# Mutations in a minibinder against a bacterial heme-binding protein

The target is a bacterial heme-binding protein.

Target sequence: MMISLDLAKQLTSIAIKQAEQQEFNICVSVVDLAGLLVHFQRMDDAPLGAIDVAVKKARTAALFQTNSAELGTMAKPGGAIYTLEATNGGLISFGGGVMIRNEQGKVIGAIGVAGATLEADEAIAQFAVQQ

Starting binder sequence: SEEIVEAFAGLSSVEEKEAFLRDLREEVREKAREVLEAYEGDDSEEARLRRKFARNALEAIDEALKAPGSREAAAYVINLSNQLIVLQ

Computed backbone of the complex, before any changes:
């Protein structure tokens, strides 16, 4: 089953509330299993560079069914898949892209968070999908 | 790679899609087995990720075969093409 728009909006709202509570300004994207954009929100003061990064983090997690932070252990200088980020029109292999799973544990899409710190982006994304 | 995504998308019937996926499954199973055996018992982060890629590929082909004509099947073939790139 693919992620619904209603769920995508719900997860985005949760991520935005977390960012507000921590005084961060983020972009949030949700993509489906194919990495196609379902929903996107930009906070008014989010860094402009966070738009593209949030989308790519989500696409990365969906396309590899692997959180973007996990891919970074191999997609780095000297790593076996160092050039991965140059594929699929551009990917992001650092934290902030997290798979969304249904109750049966199947991946149905992914969320991407950008605009805070690297650690906060990942933590906000993780918090959103756990709710 | 991209070739399997284009080939699958170009098939018009569910029967053709199912036959394509069954042939591909044999290749995926062989490659996944090689990776899982090569990294068995290896606790490094690289080995864990390589085993994850192998299991993701097996899951993707099995899920695609559940409903070959579905939108989900097309998404799993895209996922599979990316897993195969990183399983080299």
């Amino acid at each position: 089953m693919m992620i619904s728009l209603d769920l995508a909006k719900q997860l985005t709202s949760i991520a935005i509330k977390q960012a507000e509570q921590q005084e961060f300004n983020i972009c949030v994207s949700v993509v489906d299993l194919a990495g196609l954009l379902v929903h996107f929100q930009r906070m008014d003061d989010a860094p402009l560079g966070a738009i593209d990064v949030a989308v790519k983090k989500a696409r990365t997690a969906a396309l590899f069914q692997t959180n973007s932070a996990e891919l970074g252990t191999m997609a780095k200088p000297g790593g076996a898949i160092y050039t991965l980020e140059a594929t699929n029109g551009g990917l992001i292999s650092f934290g902030g892209g997290v798979m969304i799973r249904n109750e049966q544990g199947k991946v149905i899409g992914a969320i991407g968070v950008a605009g805070a710190t690297l650690e906060a982006d990942e933590a906000i994304a993780q918090f959103a999908v756990q709710q | 790679s991209e070739e399997i995504v284009e080939a699958f998308a170009g098939l018009s019937s569910v029967e053709e899609k199912e036959a394509f996926l069954r042939d591909l499954r044999e290749e995926v199973r062989e490659k996944a087995r090689e990776v899982l055996e090569a990294y068995e018992g290896d606790d490094s982060e690289e080995a864990r990720l390589r085993r994850k890629f192998a299991r993701n590929a097996l899951e993707a082909i099995d899920e695609a075969l559940k409903a070959p004509g579905s939108r989900e099947a097309a998404a799993y073939v895209i996922n599979l093409s990316n897993q195969l790139i990183v399983l080299q």

All structures and binding outcomes described here are computed, and none is measured.

## Trial 1: arginine 50 to leucine, lysine 52 to tyrosine

In binder helix 3, Arg50 rests against target Met74, while Lys52 lies on target Thr66, near the like charge of target Arg101. The variant is predicted to bind worse than the starting sequence, which remains the working design.

Tyr52 hydrogen-bonds to the backbone of target Gln65, but Leu50 hardly reaches Met74, and binder Asn56 loses its hydrogen bonds to the target backbone at Phe64 and Gln65. These losses may outweigh the new bond.

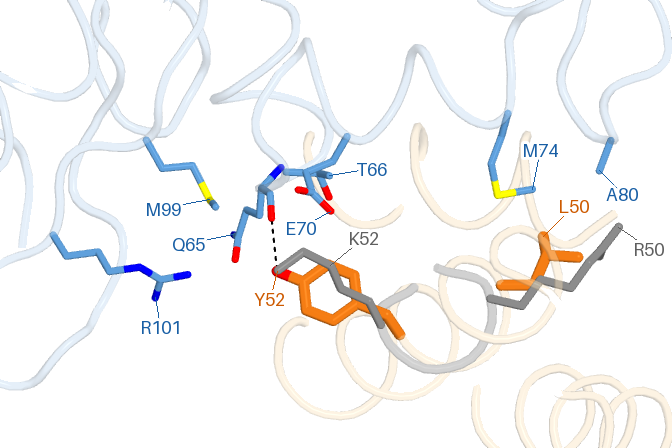
Lysine 52 to tyrosine and arginine 50 to leucine, with old side chains in gray, new ones in orange, and target residues including Gln65, Thr66 and Met74 in blue. The close-ups each come from a single predicted structure, whose polar contacts are dashed; only those that persist from model to model count as bonds in the text.

## Trial 2: lysine 52 to tyrosine, glutamine 83 to methionine, valine 86 to tryptophan

Binder Lys52 touches target Thr66. In helix 4, Gln83 hydrogen-bonds to the backbone of target Phe64, and Val86 contacts target Phe64 and Ile81. The modelled interaction gets weaker.

Tyr52 bonds to the backbone of target Gln65, Met83 lies against Gln65, and the larger Trp86 extends to target Leu84. However, binder Leu49 and Arg50 lose target Glu70 and Met74 respectively, and binder Asn56 loses its bond to Phe64. A poorer fit along helix 3 may offset the added packing.

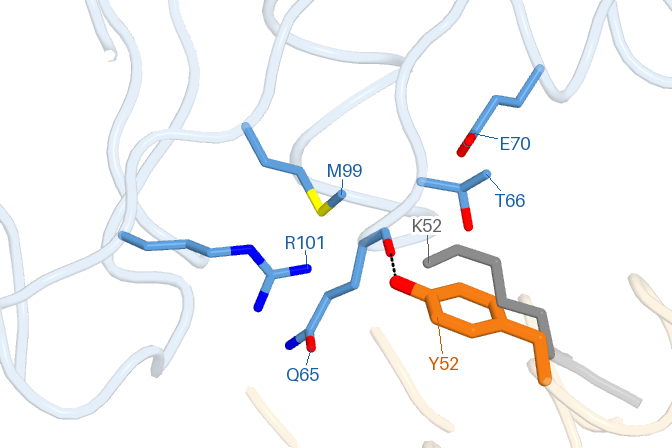
Lysine 52 to tyrosine, with target Gln65, Thr66, Glu70 and Arg101.

## Trial 3: arginine 50 to lysine, glutamate 63 to aspartate, tyrosine 76 to tryptophan

In helix 3, Arg50 contacts target Met74 and Glu63 forms a salt bridge with target Lys106. Tyr76 in helix 4 lies against target Leu33. The result is a predicted loss.

Asp63 keeps the salt bridge, and Trp76 touches both Leu33 and Lys106. Yet Lys50 only grazes Met74, binder Ala75 leaves Leu33, and binder Asn56 loses its bond to target Gln65. Even conservative mutations appear able to disturb neighboring contacts.

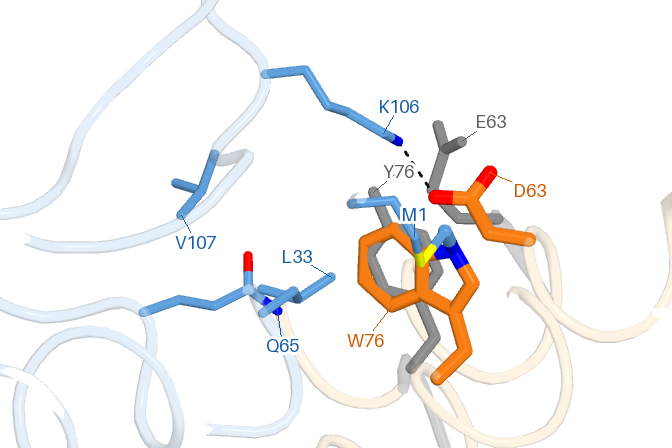
Tyrosine 76 to tryptophan and glutamate 63 to aspartate, with target Leu33 and Lys106.

## Trial 4: leucine 49 to threonine, glutamine 83 to methionine, valine 86 to tryptophan

Leu49 in helix 3 contacts target Glu70 and Met74, while binder Gln83 and Val86 both engage target Phe64. This variant is predicted to bind better and becomes the working design.

Thr49 keeps the leucine's partners. Met83, Trp86 and binder Phe53 gather around Phe64, Trp86 reaches target Leu84, and binder Lys52 trades its proximity to target Arg101 for a salt bridge with Glu70. Hydrophobic burial and better charge pairing are plausible causes. The same helix 4 mutations occur in trial 2, so the outcome evidently depends on binder positions 49 and 52.

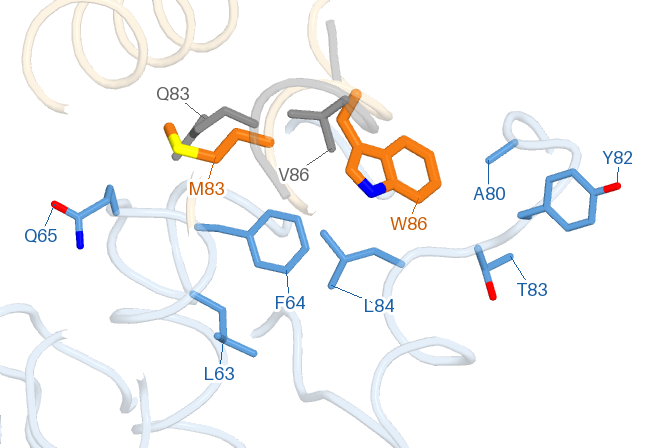
Valine 86 to tryptophan and glutamine 83 to methionine, with target Phe64, Gln65 and Leu84.

## Trial 5: glutamate 45 to serine, phenylalanine 53 to leucine

In helix 3, Glu45 touches target Thr73, and Phe53 sits among target Phe64, Leu71 and Met74. By the model, the variant is less likely to bind.

Ser45 still touches Thr73, but Leu53 makes only marginal contact with target Phe64 and Thr66. Leucine probably fills this hydrophobic space less well than the ring does.

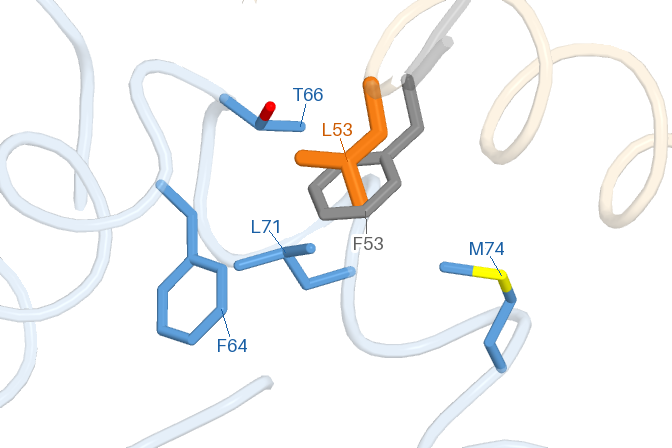
Phenylalanine 53 to leucine, with target Phe64, Thr66, Leu71 and Met74.

## Trial 6: glutamate 59 to aspartate, glutamate 72 to glutamine

Glu59 in helix 3 skims target Arg101 and Gly105, and Glu72 in helix 4 contacts target Met1 and Leu33. The pair gives a predicted loss.

Asp59 has no lasting contact, and Gln72 lies on target Met1 and Met2. Although some contacts appear elsewhere, binder Arg50 and Phe53 both lose target Met74, which may account for the decline.

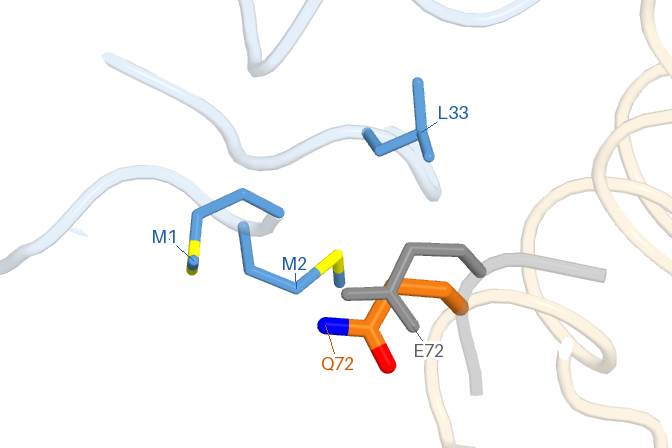
Glutamate 72 to glutamine, with target Met1, Met2 and Leu33.

## Trial 7: lysine 52 to tyrosine, alanine 60 to phenylalanine

In helix 3, Lys52 pairs with target Glu70, whereas Ala60 has no consistent partner. The modelled interaction gets stronger, and both mutations enter the working design.

Tyr52 hydrogen-bonds to target Thr66 and leans on target Met74, while Phe60 adds contact with target Gln65. Binder Phe53 shifts from target Leu71 and Met74 to Ile81. The added aromatic surface may more than repay the lost salt bridge. Because Tyr52 also appears in the losses of trials 1 and 2, any benefit from it seems to depend on its surroundings.

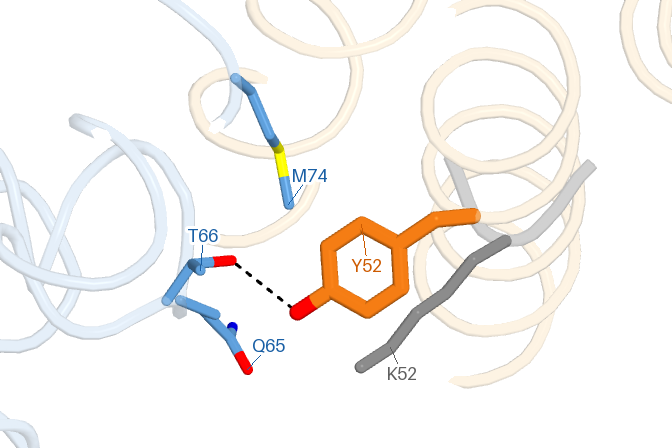
Lysine 52 to tyrosine, with the old binder overlaid on the new pose beside target Gln65, Thr66 and Met74.

## Trial 8: tyrosine 52 to phenylalanine, phenylalanine 53 to tyrosine

Binder Tyr52 hydrogen-bonds to target Thr66, and its neighbor Phe53 contacts target Phe64 and Ile81. The exchange causes a large predicted loss.

No reliable bound arrangement emerges. Moving the hydroxyl could both remove the bond to Thr66 and push a polar group into a hydrophobic patch.

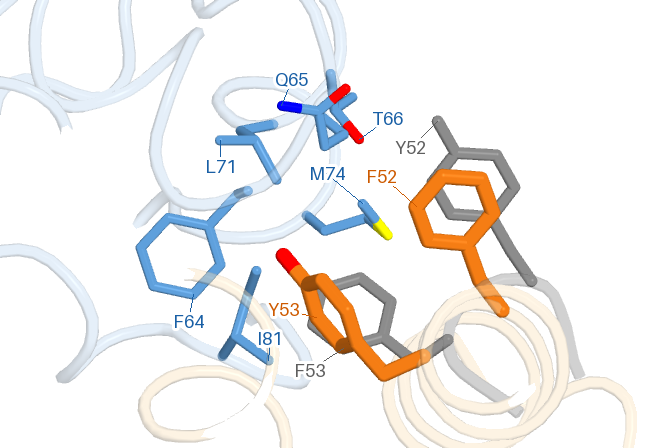
Phenylalanine 53 to tyrosine and tyrosine 52 to phenylalanine, with target Phe64, Thr66 and Ile81.

## Trial 9: threonine 49 to histidine, arginine 71 to histidine, glutamate 72 to glutamine

Binder Thr49 sits against target Met74 and Ala80. In helix 4, Arg71 brushes target Met2 and Glu72 bonds to the backbone of target Met1. The variant is predicted to bind far worse.

Its position on the target is uncertain. Histidine may fit poorly at position 49, or the charge of Glu72, also removed in trial 6, may matter.

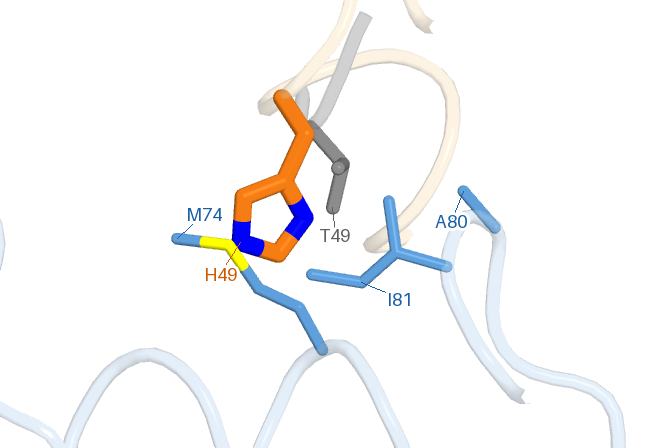
Threonine 49 to histidine, with the variant overlaid on the earlier pose beside target Met74, Ala80 and Ile81.

## Trial 10: threonine 49 to leucine, lysine 66 to proline, tyrosine 76 to lysine

Binder Thr49 contacts target Met74 and Ala80, Lys66 in helix 3 lies near target Lys106, and binder Tyr76 covers target Leu33. The modelled interaction gets much weaker.

The binder cannot be placed with confidence. Proline removes a like-charge pairing but tends to break helices, and lysine is a poor substitute for a ring against Leu33. Either could contribute, as could the return to Leu49.

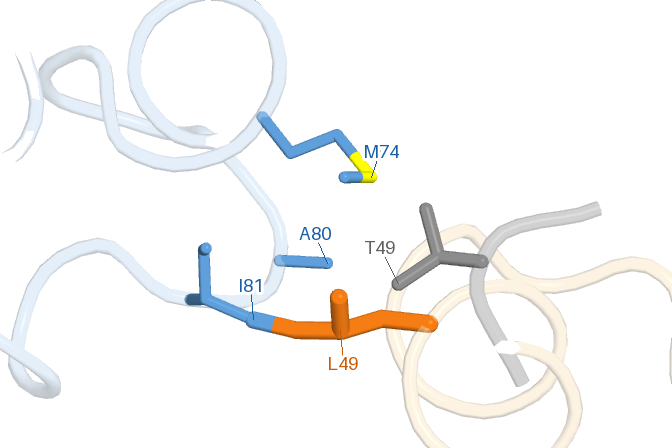
Threonine 49 to leucine, with target Met74, Ala80 and Ile81.

## Trial 11: glutamate 59 to glutamine, tyrosine 76 to histidine

Binder Glu59 lightly touches target Lys106, and binder Tyr76 rests on target Leu33. By the model, this variant is much less likely to bind.

Gln59 has no stable partner, and His76 only grazes target Leu33 and Gln65. Binder Asn79 loses its backbone bond to Leu33 and its packing against Gln65, and binder Trp86 loses target Thr87. The smaller, more polar ring probably supports helix 4 less well.

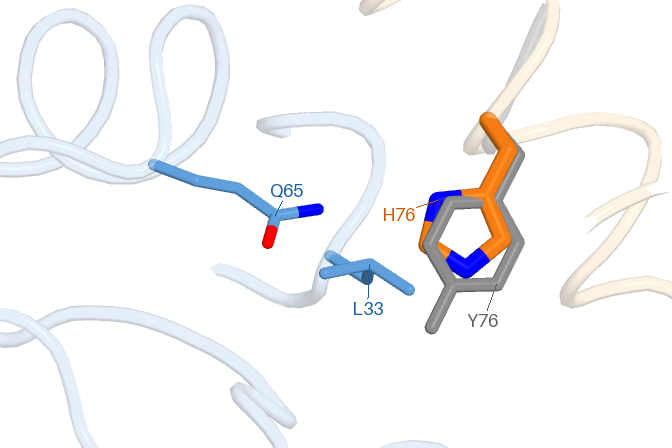
Tyrosine 76 to histidine, with target Leu33 and Gln65.

## Trial 12: phenylalanine 53 to isoleucine, isoleucine 78 to valine

Binder Phe53 contacts target Phe64 and Ile81, while Ile78 in helix 4 just reaches target Ala34 and Leu63. A large predicted loss follows.

The model yields no trustworthy complex. Both side chains shrink, and loss of the ring is the likelier cause given trial 5, although neither trial isolates it.

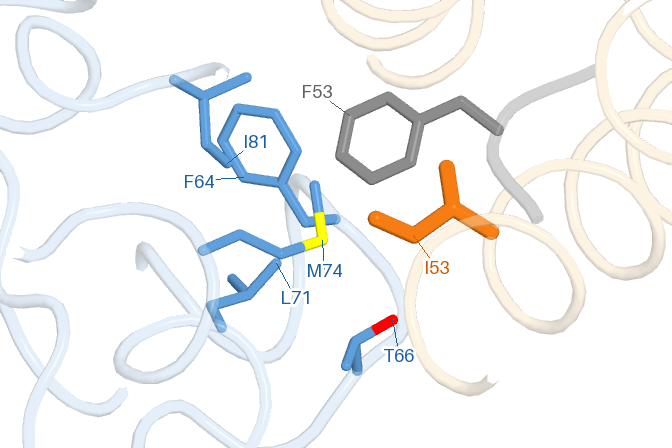
Phenylalanine 53 to isoleucine, with target Phe64, Leu71, Met74 and Ile81.

## Trial 13: glutamate 46 to aspartate, asparagine 82 to arginine

Glu46 in helix 3 skims target Ala80. Asn82 in helix 4 lies against target Phe64 and hydrogen-bonds to target Asn88. The variant is predicted to bind much worse.

Its contacts cannot be assigned reliably. A long, charged arginine plausibly fails to fit where the compact amide makes its bond.

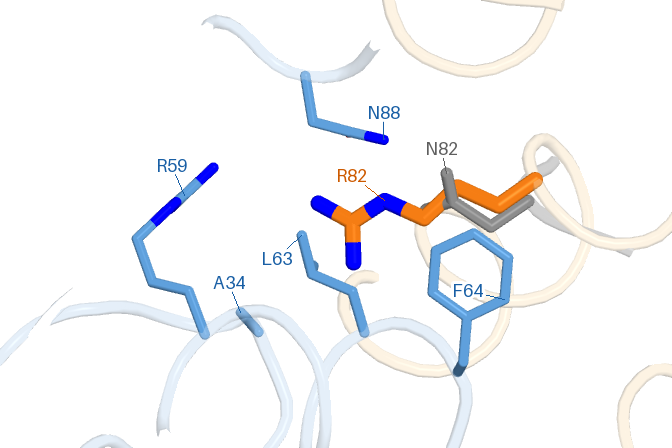
Asparagine 82 to arginine, with the variant overlaid on the earlier pose beside target Arg59, Phe64 and Asn88.

## Trial 14: glutamate 45 to alanine, phenylalanine 53 to leucine

Binder Glu45 forms a salt bridge with target Lys76, and binder Phe53 meets target Phe64 and Ile81. The modelled interaction weakens sharply.

No dependable binding mode is found. Alanine cannot keep the salt bridge and leucine offers less surface than phenylalanine, so helix 3 may lose both polar and hydrophobic support.

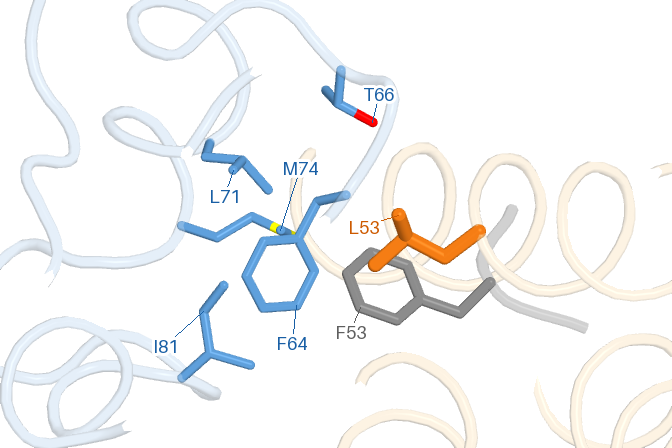
Phenylalanine 53 to leucine, with target Phe64, Met74 and Ile81.

## Trial 15: glutamate 45 to isoleucine, arginine 71 to glutamine

Binder Glu45 pairs with target Lys76, while binder Arg71 has only glancing contact with target Met2. The outcome is a large predicted loss.

The bound geometry is unresolved. Removal of the salt bridge, shared with trial 14, is a reasonable explanation, but the mutation at position 71 may also contribute.

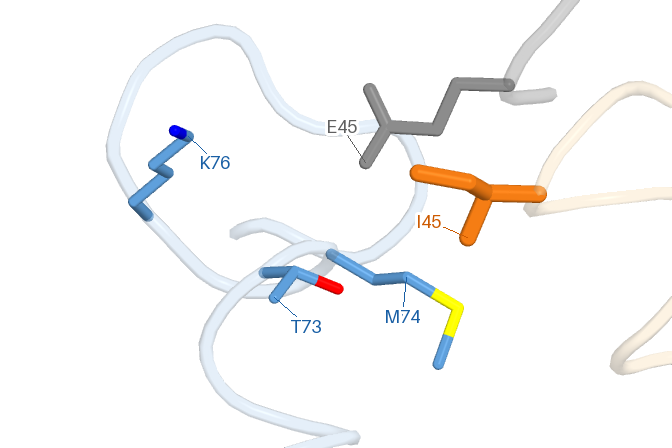
Glutamate 45 to isoleucine, with target Thr73, Met74 and Lys76.

## Trial 16: valine 14 to arginine, glutamate 46 to tyrosine

Val14 in helix 2 has no regular target contact, and binder Glu46 scarcely reaches target Ala80. The result is a predicted gain, and the working design takes both mutations.

Tyr46 lies against target Gly79 and Ala80, and binder Arg50 also meets Ala80. These small loop residues probably leave an accessible surface for a flat ring. Arg14 still has no steady partner, so Tyr46 is the likelier contributor, though it is not tested alone.

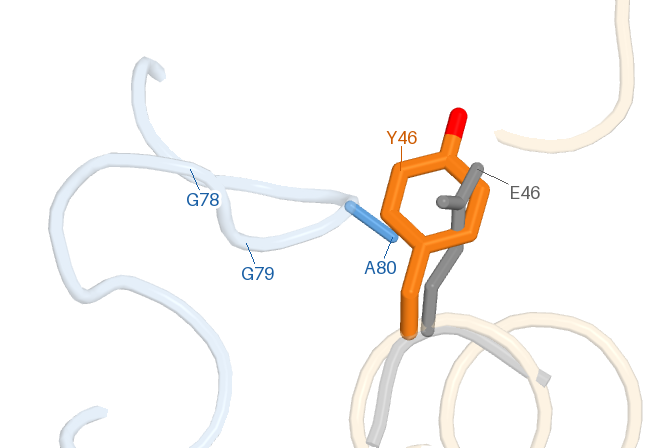
Glutamate 46 to tyrosine, with target Gly78, Gly79 and Ala80.

## Trial 17: tyrosine 46 to phenylalanine, asparagine 79 to serine

Binder Tyr46 covers target Gly79 and Ala80. Asn79 in helix 4 hydrogen-bonds to target Gln65 and to the target backbone at Leu33, Ala62 and Leu63. The variant is predicted to bind worse.

Phe46 preserves the loop contacts, but Ser79 retains only the bond to Leu63. The reduced network probably explains the loss, despite a new salt bridge between binder Arg71 and target Asp32.

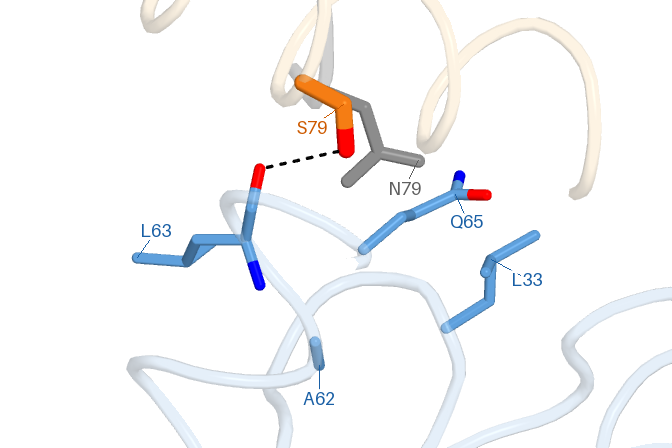
Asparagine 79 to serine, with target Leu33, Ala62, Leu63 and Gln65.

## Trial 18: threonine 49 to tyrosine, asparagine 79 to tyrosine

Binder Thr49 touches target Met74 and Ala80, and binder Asn79 holds its network of hydrogen bonds. By the model, binding becomes far less likely.

No convincing placement remains. Tyrosine is probably too bulky to reproduce the amide's bonds at position 79, and it may also crowd position 49.

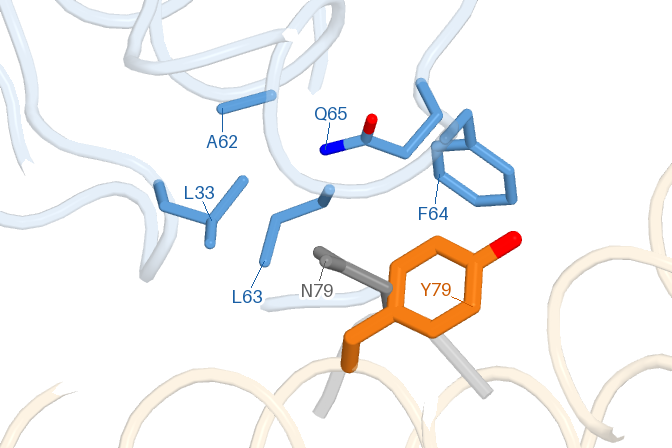
Asparagine 79 to tyrosine, with target Leu33, Ala62, Leu63, Phe64 and Gln65.

## Trial 19: lysine 66 to glutamate, arginine 71 to tyrosine

Binder Lys66 sits near the like charge of target Lys106, and binder Arg71 brushes target Met2 and Asp32. The modelled interaction gets much weaker.

The complex is too uncertain to interpret. The earlier contacts do not explain so large a loss, since the charge reversal should relieve repulsion and Arg71 is only lightly engaged.

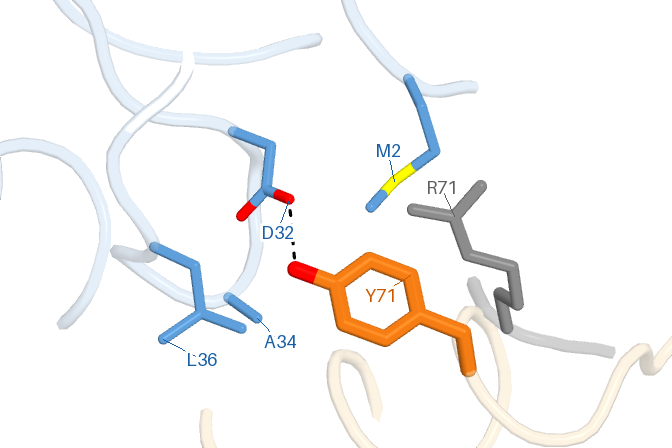
Arginine 71 to tyrosine, with target Met2, Asp32, Ala34 and Leu36.

## The final design

The best design is the working design from trial 16, which is predicted to bind far better than the start. It carries valine 14 to arginine, glutamate 46 to tyrosine, leucine 49 to threonine, lysine 52 to tyrosine, alanine 60 to phenylalanine, glutamine 83 to methionine and valine 86 to tryptophan.

Final binder sequence: SEEIVEAFAGLSSREEKEAFLRDLREEVREKAREVLEAYEGDDSEYARTRRYFARNALEFIDEALKAPGSREAAAYVINLSNMLIWLQ

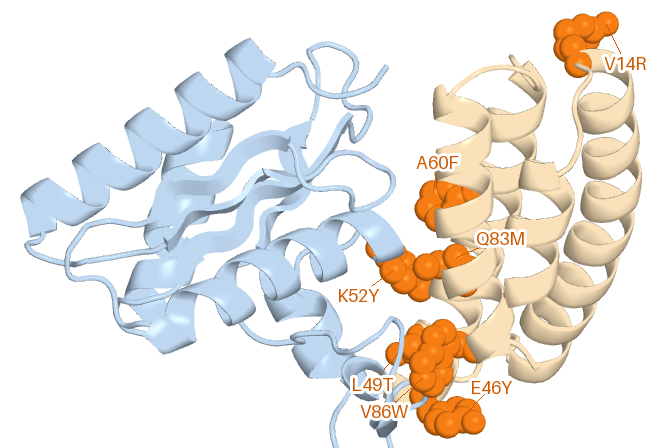
The final complex, with the target in pale blue, the binder in pale orange and side chains that differ from the start as orange spheres.

## What this target wants from a binder

Along binder helix 3, the predictions favor aromatic side chains: Tyr46 on target Gly79 and Ala80, Tyr52 on target Thr66 and Met74, Phe53 on target Phe64 and Ile81, and Phe60 on target Gln65. A small Thr49 fits among them, and binder Glu45 and Glu63 can pair with target Lys76 and Lys106 respectively.

On helix 4, they favor compact amides flanked by hydrophobic groups. Binder Asn79 bonds to the target backbone, and Asn82 to target Asn88. Around them, Tyr76 covers target Leu33, Met83 meets target Phe64, and Trp86 spreads over target Ile81, Thr83, Leu84 and Thr87.

The predictions disfavor variants that replace binder Glu45, Phe53, Arg71, Glu72, Tyr76, Asn79 or Asn82, enlarge Thr49, or put proline in helix 3. Every trial combines mutations, so these preferences for individual positions remain inferences.